Biochemist: The target is a nuclear transport factor 2 family protein from the Terrabacteria group.

Target sequence: MAASERRRIARESYLAFAAGGRSFFEERLGEGFSFSSPADPQLDRDGWFERCWPAAGRGQEFEFVRLLETGDEVIVTYEIRRPDGSGARNTEVLTFDDEDMFVSTEVYFGWELT

Starting nanobody, numbered sequentially: EVQLVESGGGLVQAGGSLRLSCAASGRTLSTYIMGWFRQAPGKERTFVARIKWSDGSTYYADSVKGRFTISRDNAKNTVYLQMNSLKPEDTAIYYCAARRLLDPYSPYAYWGQGTQVTVSS

A model of the two together, with the target as the first chain:
Amino acid sequence: MAASERRRIARESYLAFAAGGRSFFEERLGEGFSFSSPADPQLDRDGWFERCWPAAGRGQEFEFVRLLETGDEVIVTYEIRRPDGSGARNTEVLTFDDEDMFVSTEVYFGWELT
Amino acid sequence: EVQLVESGGGLVQAGGSLRLSCAASGRTLSTYIMGWFRQAPGKERTFVARIKWSDGSTYYADSVKGRFTISRDNAKNTVYLQMNSLKPEDTAIYYCAARRLLDPYSPYAYWGQGTQVTVSS
Repeated sequence: MAASERRRIARESYLAFAAGGRSFFEERLGEGFSFSSPADPQLDRDGWFERCWPAAGRGQEFEFVRLLETGDEVIVTYEIRRPDGSGARNTEVLTFDDEDMFVSTEVYFGWELT
Repeated sequence: EVQLVESGGGLVQAGGSLRLSCAASGRTLSTYIMGWFRQAPGKERTFVARIKWSDGSTYYADSVKGRFTISRDNAKNTVYLQMNSLKPEDTAIYYCAARRLLDPYSPYAYWGQGTQVTVSS
């Protein structure tokens, strides 16, 4: 059950982000949570809320290309679109602990959508 | 990071035209989307138009389509908003803004100070 549960939680995290559902992240980001992207290569949990959370709840829409679970990771490829007509296809690797809390997120920029 | 300065606002009669400029400095804009937003008195800031610096592609809010044109000049690091057929409801402070193209976690984070546009009836 943990396999399909982690994929469900992963999907929900993007939907919660788009909806501005901060409580989801306050409940699920672990104390030692780390975040890495080309723009922000090393953030802790507080850093994520400071640097990334301001983008939440802005009308963005996610379509999932793949959600692949391997061990304690879920690999998510998605297409995001924004109200300004822009979009991107990116991949993120989400790592979970034994209690299905987020341990880390790694972001890999892909390409812009037309 | 990126510094943005708007200019070109003013008072104009309905049906008239204005061209706003947004000079950008601080770094290369090739990975950015540049946008115009506006804020009428007592209202929230709203999206007007944006242009991708990399390829010049544009997108407009429905309320301005056919009347406003966003463009860029790569050599001058400047974005323009040509506003034609102006209406009193276009009265607002217009802000230039920028965000990173691919970053899902970056809002429009760089803002100019704004330039006032007033359209009299």

The structures and binding effects discussed here are all computed, not measured.

What do R99T and S106G do to the binder?

Structural biologist: Binder Arg99 forms a salt bridge with target Asp84, hydrogen-bonds to Ser86 and lies against like-charged Arg82, while binder Ser106 grazes Ala55 and Arg82. The modelled interaction gets weaker. Thr99 makes no lasting contact and Gly106 only brushes Ala55, so the lost polar bonds may contribute.

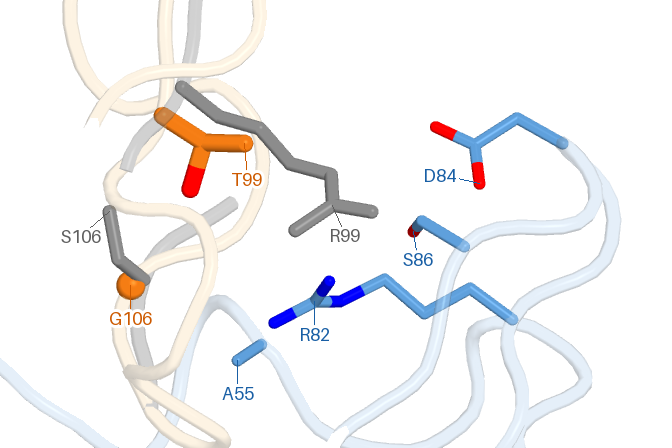
R99T and S106G near Ala55, Arg82, Asp84 and Ser86, with old side chains gray, new ones orange and target residues blue. These views use one predicted model apiece and draw its polar contacts as dashes; the description keeps to bonds found in a majority of the models.

Biochemist: And K52R with R99Q?

Structural biologist: Binder Lys52 pairs with target Glu112, and Arg99 with Asp84. The prediction is a weaker interaction, so the start remains the reference. Arg52 keeps its salt bridge, but neutral Gln99 cannot, a possible cost.

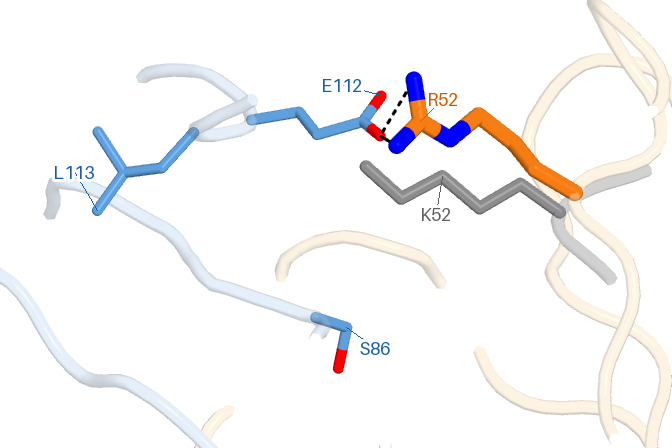
K52R beside target Ser86, Glu112 and Leu113.

Biochemist: What about Y59F, D103N and Y105F?

Structural biologist: Binder Tyr59 rests on target Asp84 and Gly85. Binder Asp103 touches Phe109 and bonds through its backbone to Arg82, near like-charged Asp40. Binder Tyr105 sits among Phe17, Phe35, Cys52 and Val107, hydrogen-bonding to Glu92. The modelled interaction weakens, with no reliable pose. Phenylalanine lacks the hydroxyl for Glu92, one possible cause.

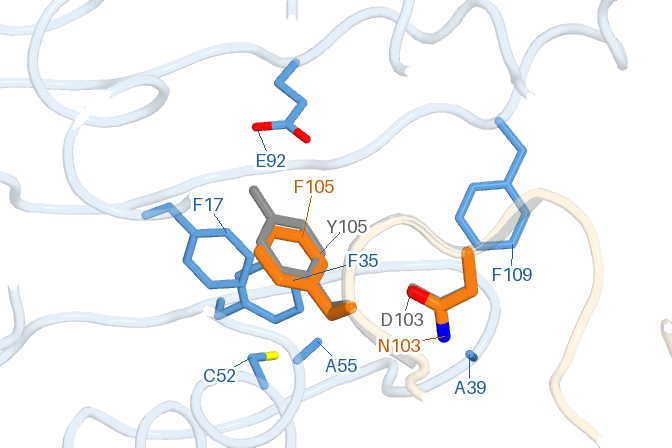
Y105F and D103N near target Phe17, Phe35, Glu92 and Phe109.

Biochemist: How do Y59R and L101Y fare?

Structural biologist: They replace the binder's ring on target Asp84 and Gly85 and its leucine on Glu112. The modelled interaction is far weaker. The binder's placement becomes uncertain, so contacts cannot explain why.

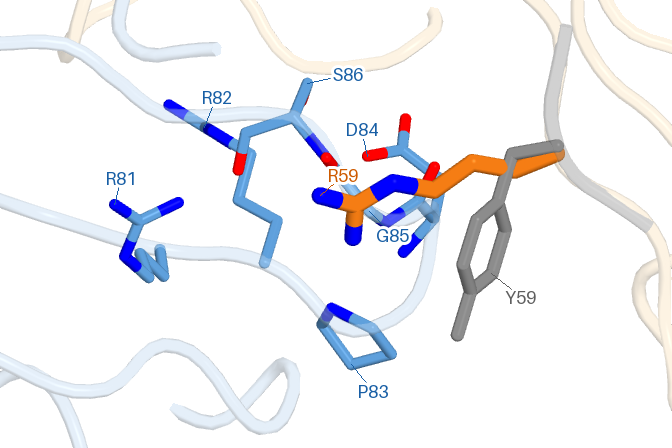
Y59R, laid onto the earlier pose, near target Arg82, Asp84 and Gly85.

Biochemist: Suppose the substitutions are Y59S and P104G.

Structural biologist: Alongside Tyr59, this changes binder Pro104, whose backbone bonds to target Arg82. A weaker interaction is predicted, without a dependable pose. Serine offers less surface, and glycine may loosen the CDR3 loop.

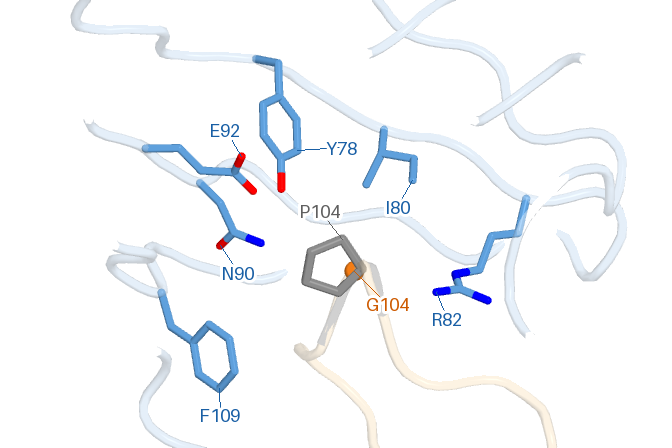
P104G near target Tyr78, Ile80 and Arg82.

Biochemist: And Y59P with Y105R?

Structural biologist: These remove the binder's rings at target Asp84 and in the Phe17 and Phe35 pocket. The modelled interaction weakens and the pose is unresolved. Arginine could pair with Glu92, but its charge may suit the greasy surroundings poorly.

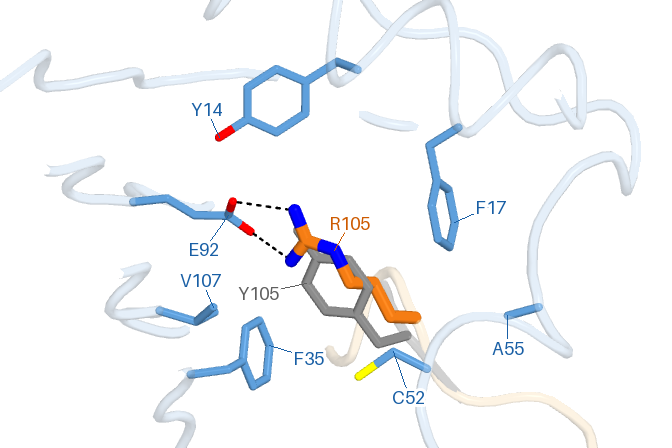
Y105R among target Phe17, Phe35, Cys52 and Glu92.

Biochemist: What happens with R99Q, R100E and P107F?

Structural biologist: Binder Arg99 bridges to target Asp84, Arg100 skims Ala39 and Phe109, and Pro107 rests on Ala55. The modelled interaction gets far stronger, and this design becomes the reference. Gln99 only grazes Arg82, Glu100 lies against Phe109, and Phe107 covers Ala55 and Arg58. Binder Arg50 now forms a salt bridge with Asp84, and Ser54 bonds to Glu112. Broader packing and less positive charge near Arg82 may help, though no substitution is isolated.

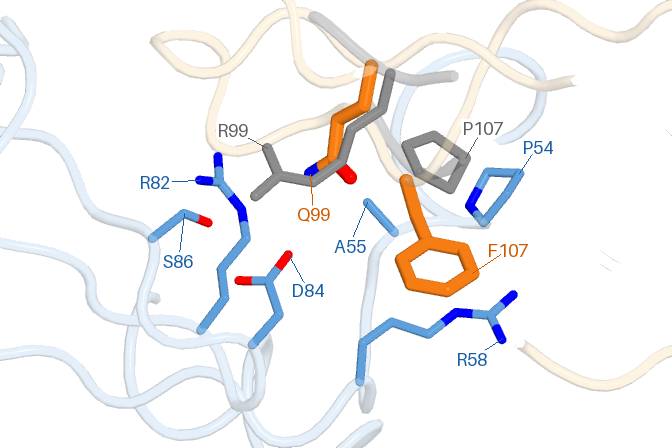
R99Q and P107F near target Ala55, Arg58, Arg82 and Asp84.

Biochemist: From there, what about E100L, D103Y and Y105D?

Structural biologist: Binder Glu100 and Asp103 both touch target Phe109, and Tyr105 fills the pocket. The interaction is predicted to be much weaker, with no trustworthy pose. Asp105 would put a negative charge among hydrophobic residues and near Glu92, probably a poor match.

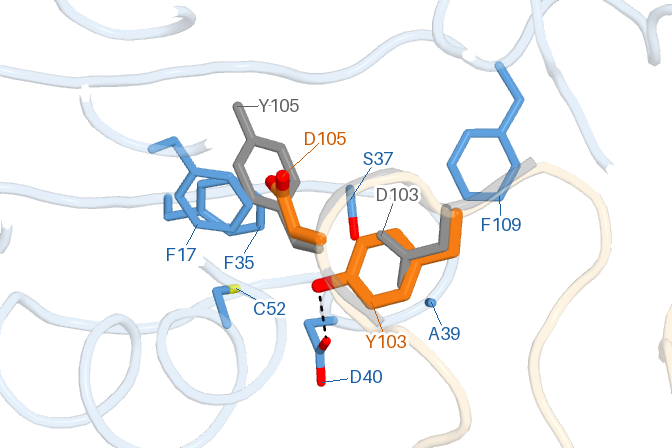
Y105D and D103Y near target Phe17, Phe35, Asp40 and Phe109.

Biochemist: And R50Y, L101Y and L102M?

Structural biologist: Binder Arg50 pairs with target Asp84. Binder Leu101 and Leu102 bond through their backbones to Arg82 and Asn90, with the first lying on Glu112 and the second on Phe109 and Trp111. The modelled interaction weakens sharply. Tyr101 adds Ser86 and Met102 spreads to Ala88, Gly110 and Glu112, but Tyr50 touches Asp84 without a salt bridge. That loss, or strain from bulkier residues, may outweigh the extra contact.

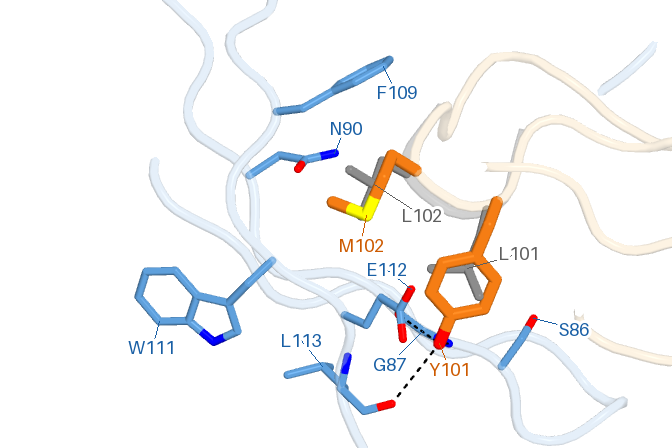
L102M and L101Y near target Ser86, Phe109, Trp111 and Glu112.

Biochemist: What do Q99D and Y105G give?

Structural biologist: Binder Gln99 just brushes target Arg82, whereas Tyr105 occupies the pocket. They give a far weaker modelled interaction. Asp99 gains a salt bridge with Arg82, but Gly105 has no side chain to fill the pocket or reach Glu92, likely the greater effect.

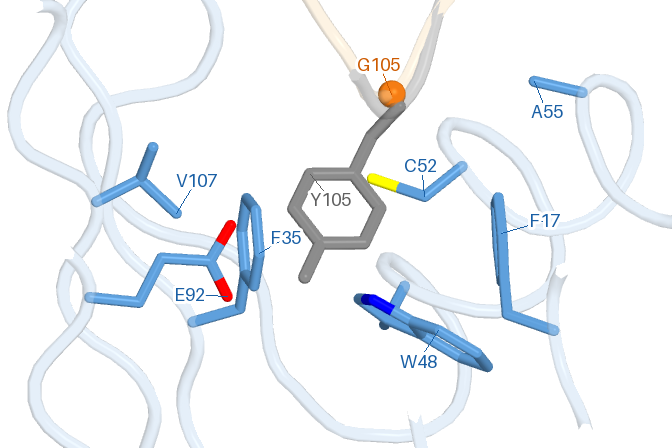
Y105G near target Phe17, Phe35, Glu92 and Val107.

Biochemist: How about L101F and D103A?

Structural biologist: Binder Leu101 lies on target Glu112, Asp103 lies on Phe109 near Asp40, and both backbones bond to Arg82. The modelled interaction gets much weaker. Ala103 keeps its contacts without the like-charge pairing, while Phe101 stays on Glu112 but loses the Arg82 bond. A ring may sit awkwardly there.

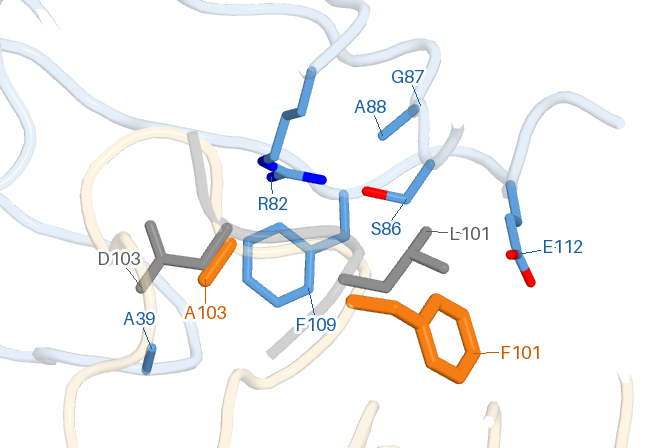
L101F and D103A near target Arg82, Phe109 and Glu112.

Biochemist: What about I33A and M34I in CDR1?

Structural biologist: Binder Ile33 grazes target Arg82, Asp84 and Ser86, and Met34 has no lasting contact. The modelled interaction strengthens, and both are carried forward. Neither new residue steadily touches the target, so the effect is probably indirect. Binder Lys52 gains a bond to Leu113's backbone, Leu101 reaches Ser86, and Asp55 no longer sits near like-charged Glu112.

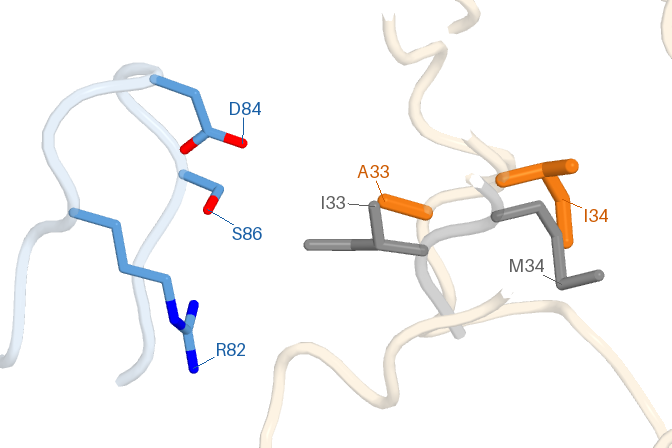
I33A and M34I near target Arg82, Asp84 and Ser86.

Biochemist: And L102I with F107W?

Structural biologist: Binder Leu102 lies across target Phe109, Trp111 and Glu112, and Phe107 covers Ala55 and Arg58. The result is a weaker modelled interaction. Trp107 extends to Arg82 and Pro83, but Ile102 loses Glu112, as does binder Ser54. Isoleucine's branching or tryptophan's bulk may shift the fit.

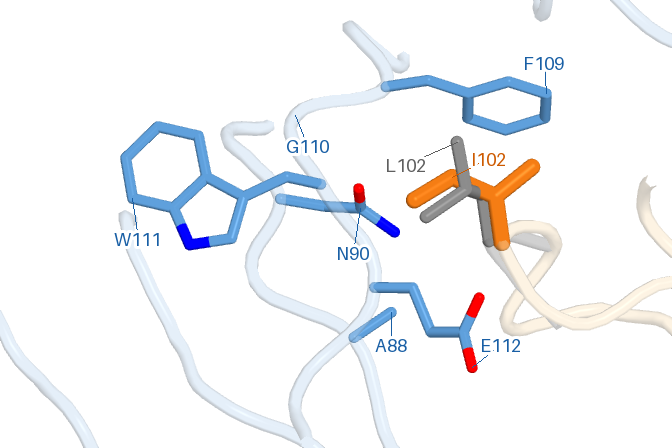
L102I near target Asn90, Phe109, Trp111 and Glu112.

Biochemist: What do T31I and S54H do?

Structural biologist: Binder Thr31 skims target Glu112, and Ser54 hydrogen-bonds to it. The modelled interaction gets stronger, making this the reference. Ile31 has no steady contact, while His54 keeps the bond and also rests against Glu112, a plausible but unisolated benefit. Binder Phe47 regains Asp84, although Arg50 loses its salt bridge there.

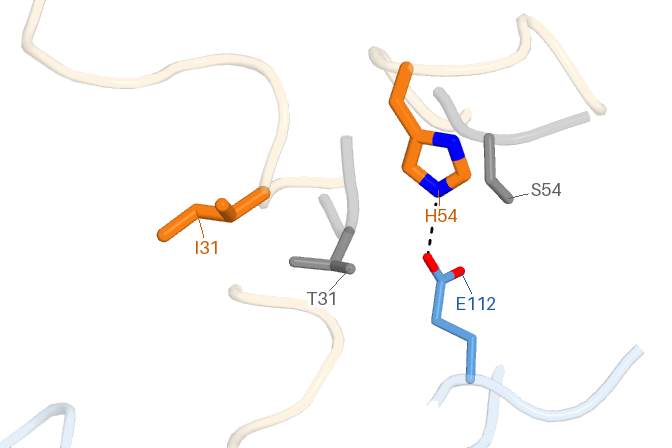
S54H and T31I near target Glu112.

Biochemist: And Y59H with L101F?

Structural biologist: Binder Tyr59 rests on target Asp84 and Gly85, and Leu101 touches Arg82 and Glu112. The predicted interaction is far weaker. His59 keeps its contacts, but Phe101 moves to Pro38 and Ala39, and binder His54 leaves Glu112. That suggests a changed pose, perhaps to accommodate the ring at 101.

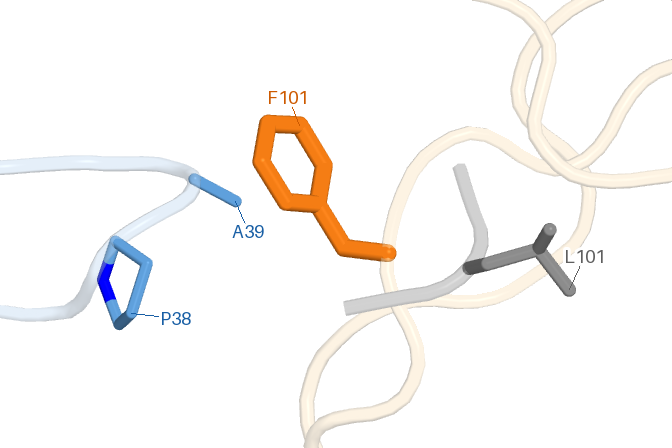
L101F near target Pro38 and Ala39, with the old binder laid onto the new pose.

Biochemist: How do Y105F and Y108R fare?

Structural biologist: Binder Tyr105 hydrogen-bonds to target Glu92, and Tyr108 lies against Asp84 and bonds to it. The modelled interaction weakens greatly, and no pose is convincing. Both hydroxyls are gone, but their separate importance is unclear.

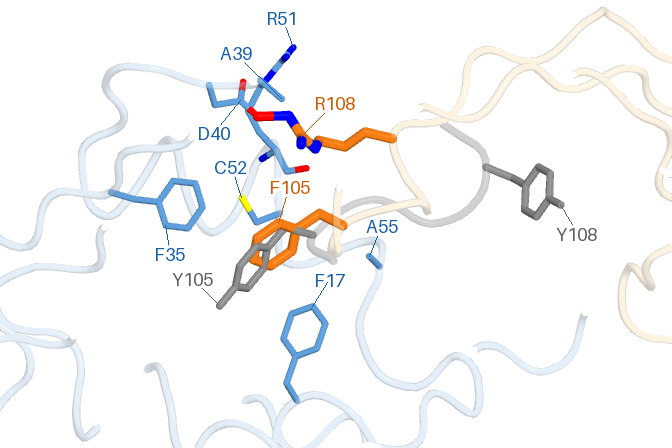
Y105F and Y108R near target Phe17, Phe35, Asp40 and Cys52.

Biochemist: What about K52R and Y59V?

Structural biologist: Binder Lys52 pairs with target Glu112, while Tyr59 covers Asp84 and Gly85. Much weaker is the prediction for this interaction. Arg52 preserves the salt bridge, but Val59 hardly reaches Asp84, so lost packing may be responsible.

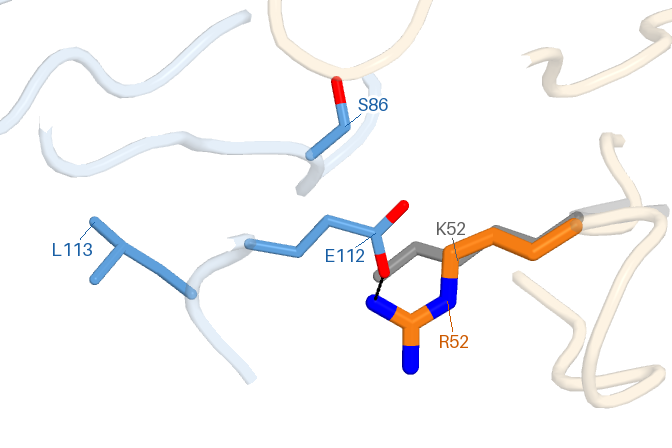
K52R near target Ser86, Glu112 and Leu113.

Biochemist: And P104A with Y105Q?

Structural biologist: Binder Pro104 now lies on target Tyr78 and Ile80, and Tyr105 fills the pocket. The modelled interaction is essentially unchanged, and the reference stays. Ala104 keeps both contacts. Gln105 loses Phe17 and Val107 but retains Phe35, Cys52 and the Glu92 bond, suggesting that a neutral donor with some packing can replace the ring.

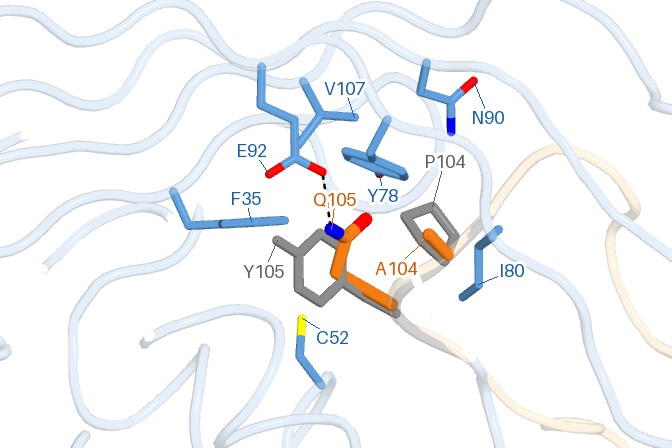
Y105Q and P104A near target Phe35, Tyr78, Ile80 and Glu92.

Biochemist: Which design is best overall?

Structural biologist: The one carrying T31I, I33A, M34I, S54H, R99Q, R100E and P107F. Its modelled interaction is far stronger than the start's, with a confidently predicted interface.

Final sequence: EVQLVESGGGLVQAGGSLRLSCAASGRTLSIYAIGWFRQAPGKERTFVARIKWHDGSTYYADSVKGRFTISRDNAKNTVYLQMNSLKPEDTAIYYCAAQELLDPYSFYAYWGQGTQVTVSS

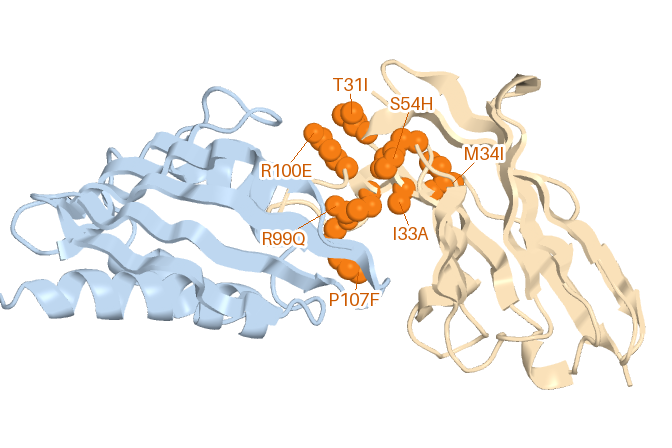
The final complex, with the target pale blue, the binder pale orange and changed side chains as orange spheres.

Biochemist: So what does this target want from a binder?

Structural biologist: The predictions favor a CDR3 anchored by a neutral hydrogen-bond donor at 105, tyrosine or glutamine, reaching target Glu92 in a hydrophobic pocket. They favor binder leucines at 101 and 102, whose backbones bond to Arg82 and Asn90, proline or alanine at 104 against Tyr78 and Ile80, and Phe107 over Ala55 and Arg58, accompanied by Gln99 and Glu100.

The target's exposed acids suit basic, polar and aromatic partners: binder Lys52 and His54 at Glu112, and Phe47, Arg50, Tyr59 and Tyr108 around Asp84. The predictions argue against rings at 101, against charge, glycine or phenylalanine at 105, and against replacing Tyr59. All those changes came with other substitutions, so each preference remains an inference.